Swap by swap: a minibinder for the enzyme that acetylates bS18

The target is [Ribosomal protein bS18]-alanine N-acetyltransferase, a bacterial enzyme that acetylates the N-terminal alanine of a ribosomal protein. The complexes here are computer models of target and binder, and every binding outcome is a prediction drawn from them, not a measurement.

The target sequence used: MINKIVPLESQHHDDVWRIERAANTFPWAESMIRKEPNNIATNFVLLVDDILVGYCYGQLVAGEATLLNIAVDPNLQGKGYGKALLEGFIDILQQRNAEDIWLEVRASNARAYKLYEAAGFNEINRREGYYPSENGREDALIMTYLVM

The site mixes several kinds of surface. Target strands supply acidic residues, Glu64, Asp100 and Glu104, with Glu99 in a loop beside them. Arg127 and Lys35 add positive charge. Trp28, Met32, Ile40, Trp102 and Tyr130 offer greasy or aromatic surface.

The binder is a 93-residue bundle of three helices. Helix 2 lies across the middle of the site, helix 1 reaches Arg127 and Trp102, and helix 3 sits near Lys35 and Ile40.

The starting binder: SEERLEEFFERFLEEEASLLEGIWERFVERVERILEENGELSPETIRQLRRAVLRFEFQVAVQFWQFVMREGSAEENQEELDAIEDFIAELAQ

This starting design is the first parent. Each mutant is compared with the parent of the moment, and replaces it only if it is predicted to bind better.

The first mutant is Arg51His + Leu54Tyr, both on helix 2. Carrying this pair, the binder is predicted to form a weaker interaction with the target than the parent does, so the starting design stays. In the parent, Arg51 hydrogen-bonds to the backbone of the target's Ala62 and forms a salt bridge with its Glu99, while Leu54 only grazes Ala62. The model doesn't place either new side chain reliably. Histidine is usually a poorer partner for an acid than arginine, which may contribute, but the two swaps can't be separated here.

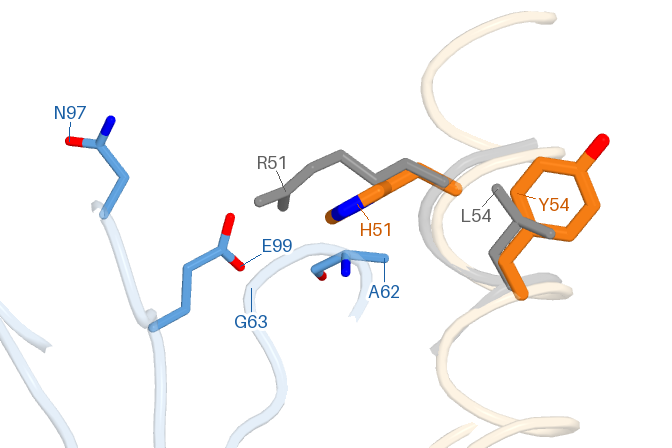
Arg51His and Leu54Tyr near the target's Ala62, Gly63, Asn97 and Glu99, with the old side chains in gray, the new ones in orange and the target's residues in blue. Here and below, any dashes link polar atoms that lie close in one sampled model; the discussion ignores those that don't recur across predictions.

Next comes Met69Asp + Ile88His, one swap on helix 2 and one on helix 3. The double mutant is predicted to bind far more weakly than the parent, which is kept. Met69 rests against the target's Trp28, and Ile88 against its Ile40. The new side chains have no dependable modeled position. A likely reason for the drop is that a charged and a polar group replace greasy ones facing greasy surface, though the share owed to each swap is unknown.

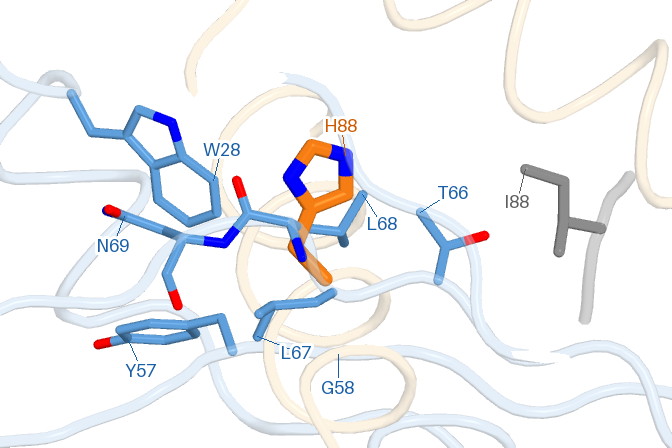
Ile88His, with the mutant laid onto the earlier design's pose, and the target's Trp28, Thr66, Leu68 and neighboring residues.

Arg70Gln sits near the end of helix 2. Versus the parent, this mutant is probably the stronger binder, and it becomes the new parent. Arg70 lies against the target's Tyr130, and Gln70 does the same. The contacts therefore don't explain the predicted gain; they show only that the arginine's charge isn't needed to keep this contact.

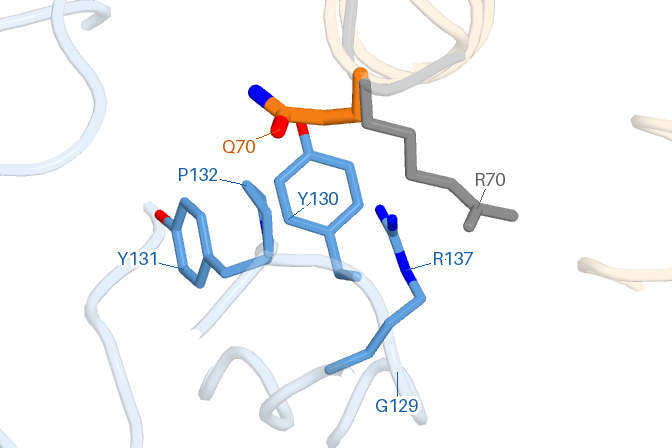
Arg70Gln beside the target's Tyr130, Tyr131, Pro132 and Arg137.

Leu19Arg puts a positive charge on helix 1. Carrying it, the binder is predicted to form a far weaker interaction with the target than the parent does, and the swap is dropped. Leu19 packs against the target's Arg127. Arg19 gains a salt bridge with Glu104 and touches Ile142, but it also brings like charge close to Arg127. That repulsion may outweigh the new pairing. Elsewhere, the binder's Arg26 loses its salt bridge with the target's Asp100, and Gln59 loses its packing on Trp102.

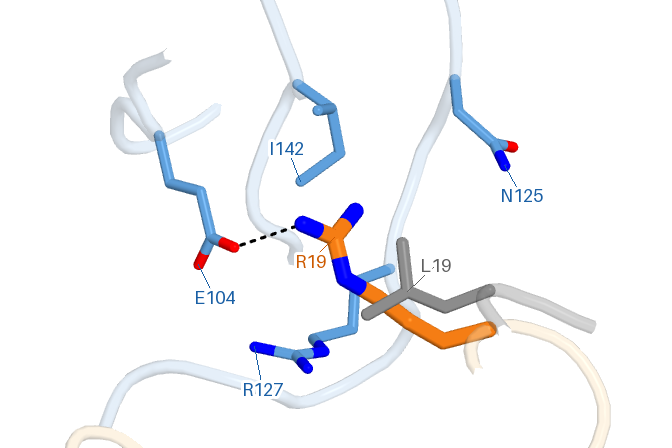
Leu19Arg near the target's Glu104, Asn125, Arg127 and Ile142.

Glu16Tyr + Leu91Met pairs a swap on helix 1 with one on helix 3. The double mutant is predicted to bind more weakly than the parent, which stays in place. Glu16 both packs on the target's Arg127 and forms a salt bridge with it; Tyr16 keeps only the packing. Leu91 merely grazes the target's Val61, and Met91 makes no lasting contact. Losing the charge pair is a plausible cause, but this mutant alone can't assign it.

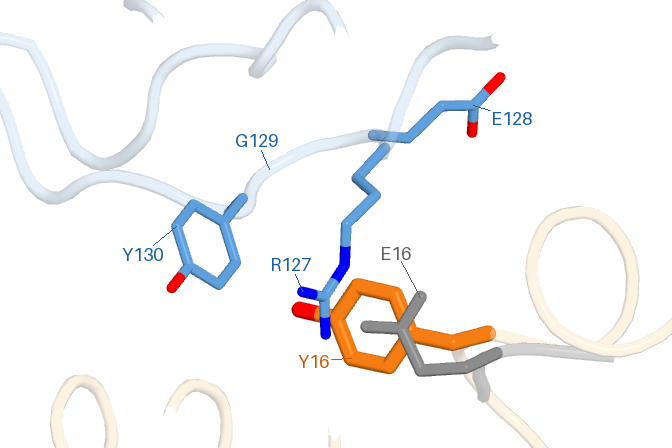
Glu16Tyr near the target's Arg127, Glu128, Gly129 and Tyr130.

Glu16Leu tests the same helix 1 position by itself. Versus the parent, it is probably the weaker binder, and the glutamate is kept. Leu16 lies against the target's Arg127 and also reaches Tyr130, yet the salt bridge is gone. The extra greasy contact apparently doesn't make up for the missing negative charge. Several helix 2 contacts also disappear, including the packing of the binder's Gln66 on Tyr130.

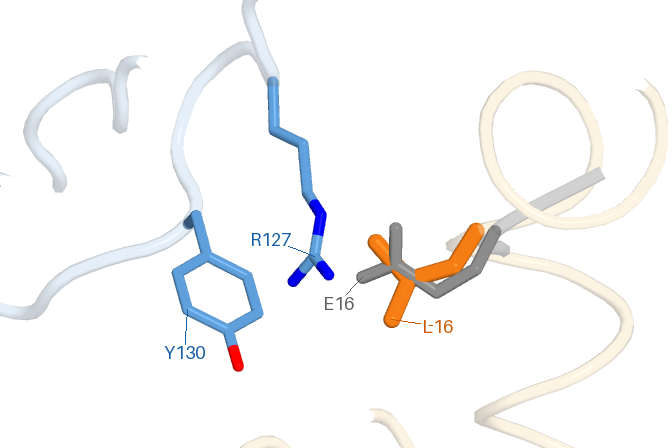
Glu16Leu near the target's Arg127 and Tyr130.

Leu91Gln returns to helix 3. Carrying it, the binder is predicted to form an interaction with the target that matches the parent's, so the parent is unchanged. Leu91 has only a marginal contact with the target's Val61, and Gln91 has no steady one. With so little at stake, a change of polarity here probably costs little. Small gains and losses elsewhere, such as Leu19 reaching the target's Ile142 while Arg26 loses its salt bridge with Asp100, don't add up to a clear story.

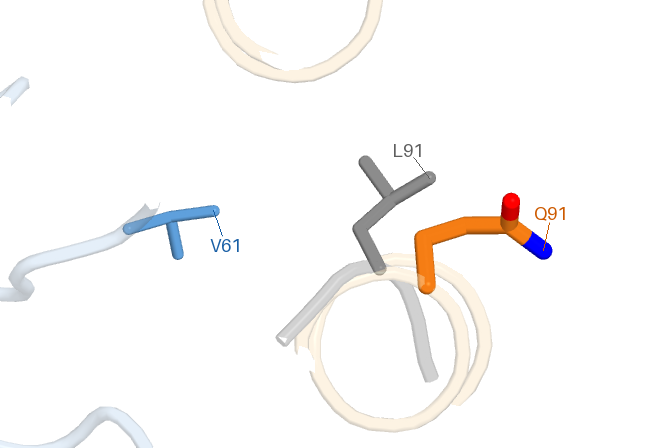
Leu91Gln near the target's Val61.

Arg51Tyr revisits helix 2, this time as a single swap. The mutant is predicted to bind more weakly than the parent, and Arg51 remains. Tyr51 still packs on the target's Ala62 and hydrogen-bonds to its backbone. What it lacks is the salt bridge with Glu99, since tyrosine has no positive charge to offer. That is the most direct explanation for the predicted loss.

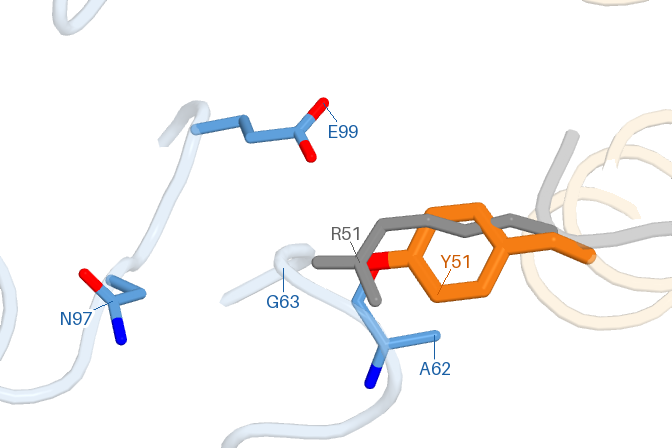
Arg51Tyr near the target's Ala62, Gly63, Asn97 and Glu99.

Arg55Lys lies one helical turn further along. Versus the parent, it is probably an equally good binder, so the parent stays. Arg55 forms salt bridges with the target's Glu64, Glu99 and Asp100. Lys55 holds on to the two glutamates, loses Asp100 and gains a hydrogen bond to the backbone of Ala62. Keeping the positive charge among these acids seems to be enough.

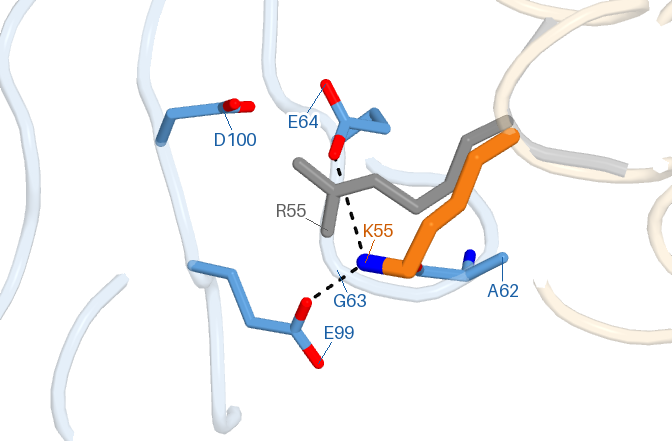
Arg55Lys among the target's Ala62, Gly63, Glu64, Glu99 and Asp100.

Gln63Asp introduces an acid in the middle of helix 2. Carrying it, the binder is predicted to form a weaker interaction than the parent does, and the swap isn't kept. The side chain of Gln63 hydrogen-bonds to the target's Glu104 and Arg127. Asp63 packs on Arg127, and its backbone still bonds there, but its negative charge now sits close to that of Glu104. Repulsion between the two is a reasonable suspect.

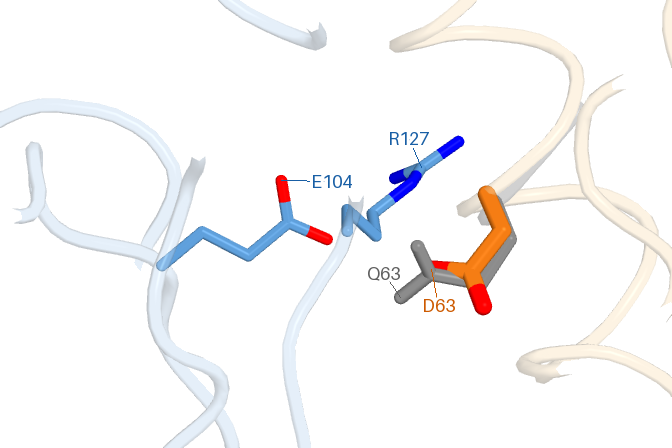
Gln63Asp between the target's Glu104 and Arg127.

Gln59Arg is another helix 2 swap. The mutant is predicted to bind tighter than the parent and takes its place. Gln59 hydrogen-bonds to the target's Glu64 and packs on Glu64 and Trp102. Arg59 turns the link to Glu64 into a salt bridge, adds hydrogen bonds to Thr66 and the backbone of Ala65, and stays against Trp102. A positive charge facing an acid, with more hydrogen bonds around it, fits the predicted gain.

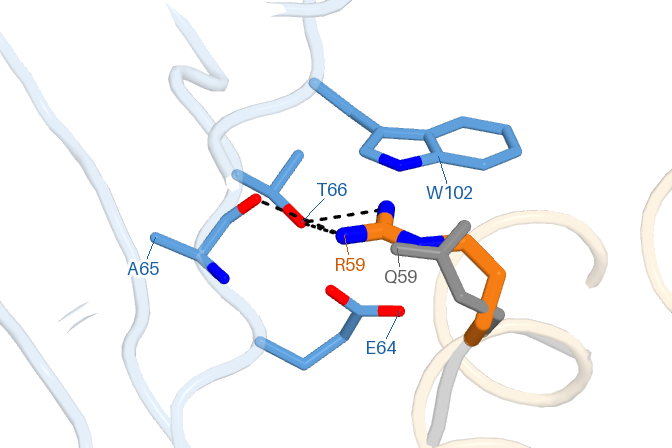
Gln59Arg near the target's Glu64, Ala65, Thr66 and Trp102.

Gln70Tyr returns to the end of helix 2. Versus the parent, it is probably an equally good binder, and Gln70 stays. Gln70 packs on the target's Tyr130 and Tyr131, and its backbone hydrogen-bonds to Arg137. Tyr70 keeps all of this and adds Pro132. The larger aromatic ring finds more surface, but the prediction shows no benefit from it.

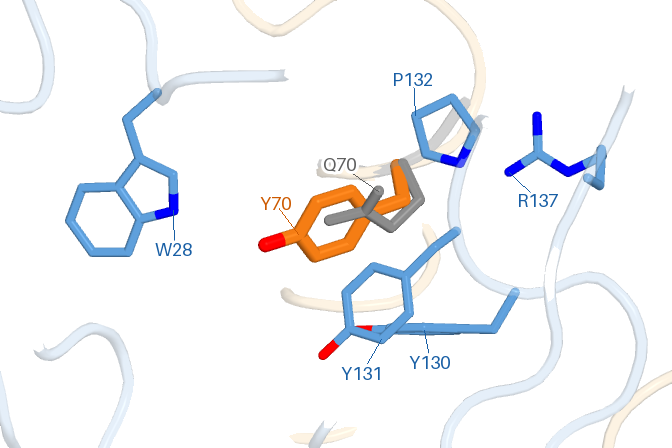
Gln70Tyr near the target's Trp28, Tyr130, Tyr131, Pro132 and Arg137.

Gln63His + Ile88Met combines helix 2 and helix 3. Carrying both, the binder is predicted to form a stronger interaction with the target than the parent does, and the pair moves into the new parent. His63 keeps the contacts Gln63 had: packing on the target's Trp102, plus side-chain and backbone hydrogen bonds to Arg127. Met88 touches the target's Ile40, Gln59 and Val61 only lightly, where Ile88 packed on Ile40. The binder's Gln66 gains a hydrogen bond to Arg127. These contacts don't clearly account for the gain, and neither swap can claim it.

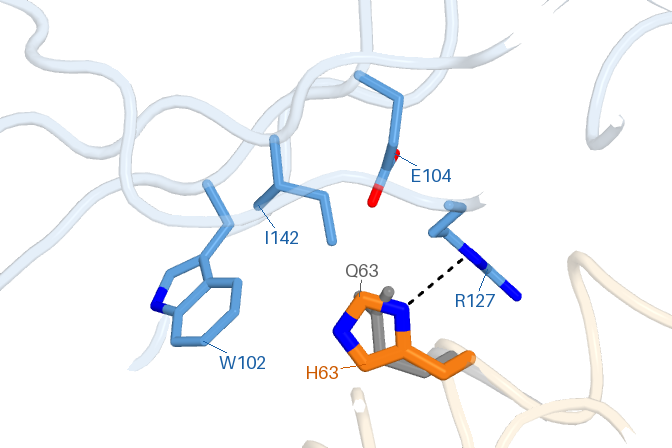
Gln63His near the target's Trp102, Glu104, Arg127 and Ile142.

Phe12Trp + Arg59Gln changes helix 1 and undoes the arginine on helix 2. The double mutant is predicted to bind more weakly than the parent, which is retained. Phe12 and Trp12 both just graze the target's Arg127. Gln59 loses the salt bridge with Glu64 and the hydrogen bonds to Ala65 and Thr66. The missing charge pair is the likelier cause, although the swaps arrive together.

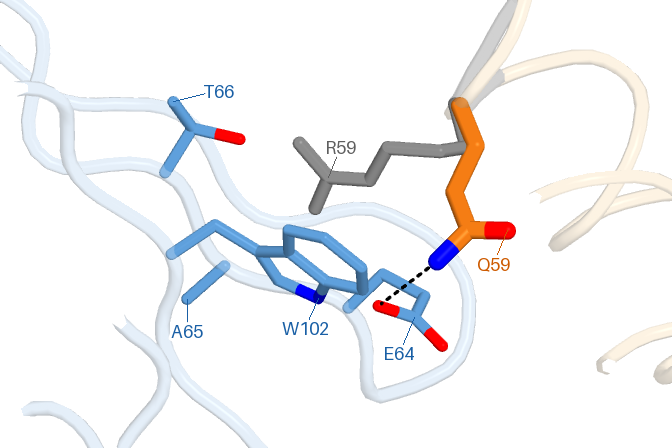
Arg59Gln near the target's Glu64, Ala65, Thr66 and Trp102.

Phe58Leu trims a greasy side chain on helix 2. Versus the parent, it is probably an equally good binder, so Phe58 stays. Phe58 packs on the target's Gln59, Val61 and Glu64; Leu58 keeps the last two. It is smaller but still greasy, which may be all this spot asks for.

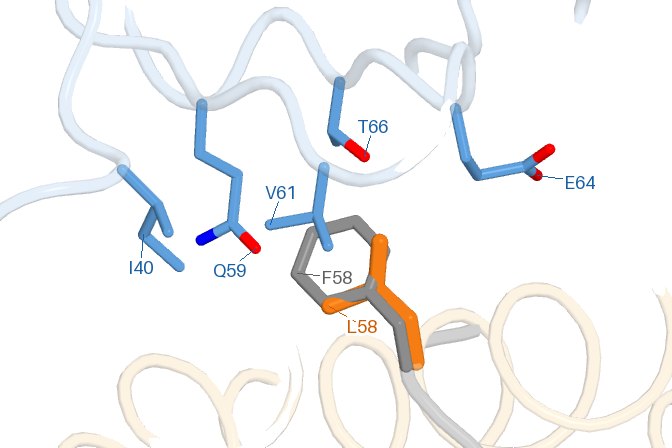
Phe58Leu near the target's Ile40, Gln59, Val61, Glu64 and Thr66.

Ala74Tyr sits in the loop after helix 2. Carrying it, the binder is predicted to form an interaction equal to the parent's, and the parent doesn't change. Ala74 packs on the target's Met32. Tyr74 does too, while also packing on Ala29 and hydrogen-bonding to Lys35. Why these additions bring no predicted gain isn't clear from the contacts.

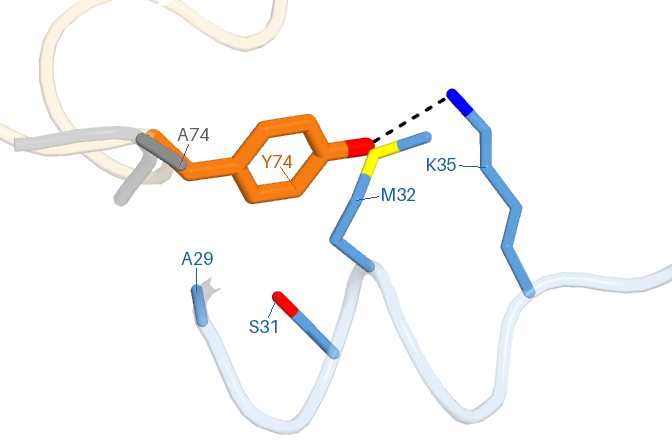
Ala74Tyr near the target's Ala29, Ser31, Met32 and Lys35.

His63Asn probes helix 2 position 63 again. The mutant and the parent are predicted to bind equally well, so His63 is kept. Asn63 gives up the packing on the target's Trp102 but keeps both hydrogen bonds to Arg127, from side chain and backbone. A neutral polar group seems sufficient here.

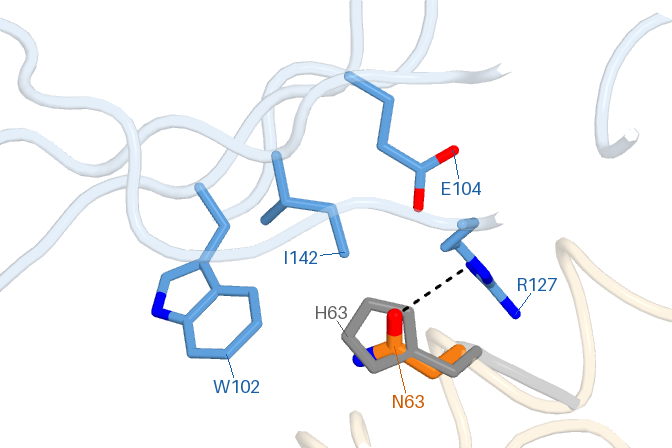
His63Asn near the target's Trp102, Glu104, Arg127 and Ile142.

Arg59Gln + Gln70Tyr joins two helix 2 swaps. Versus the parent, the double mutant is probably the weaker binder, and it is set aside. Gln59 again gives up the salt bridge with the target's Glu64 and the bonds to Ala65 and Thr66. Tyr70 hydrogen-bonds to Trp28 and packs on Tyr130, Tyr131 and Pro132, but these contacts don't rescue the prediction. The lost charge pair is again the likely reason.

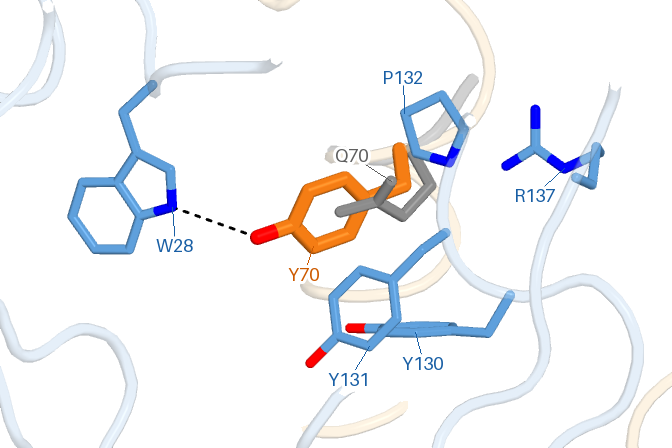
Gln70Tyr near the target's Trp28, Tyr130, Tyr131, Pro132 and Arg137.

The best design is therefore the parent carrying Arg70Gln, Gln59Arg, Gln63His and Ile88Met. It is predicted to bind far better than the starting design, and its interface is modeled with confidence.

The final binder: SEERLEEFFERFLEEEASLLEGIWERFVERVERILEENGELSPETIRQLRRAVLRFEFRVAVHFWQFVMQEGSAEENQEELDAIEDFMAELAQ

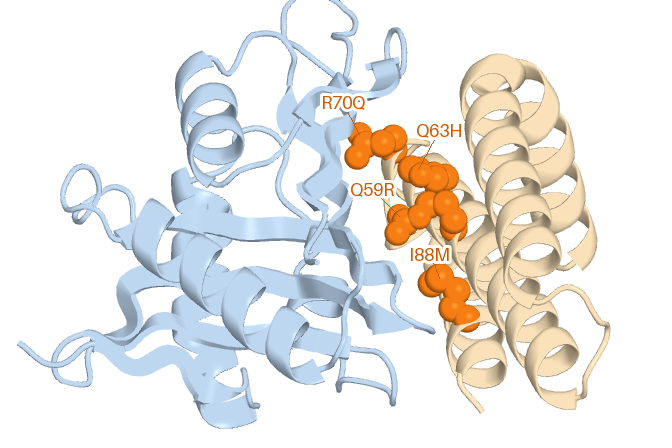
The whole final complex, with the target in pale blue, the binder in pale orange and the side chains that differ from the start as orange spheres.

What does this target want from a binder? The predictions favor positive charge on helix 2 facing the target's acidic patch. Arginine at 51 pairs with Glu99, and at 59 with Glu64; losing either charge goes with weaker predicted binding. Position 55 needs the charge too, as far as the models show, but lysine serves as well as arginine.

Around the target's Arg127, the preference flips. Position 16 favors glutamate, and greasy contact alone doesn't replace it. Position 19 favors leucine over arginine. Position 63 suits a neutral polar side chain such as histidine or asparagine, while aspartate, close to Glu104, is best avoided.

At position 70, glutamine is favored over arginine, and tyrosine does equally well. Position 58 accepts phenylalanine or leucine. Greasy side chains look sensible at 69 and 88, but that advice is tentative because those swaps were only tried in pairs. Positions 74 and 91 appear tolerant. The broader lesson is to match charge first: extra contacts, even a new salt bridge, don't guarantee a better prediction when like charges are brought together or an existing charge pair is lost.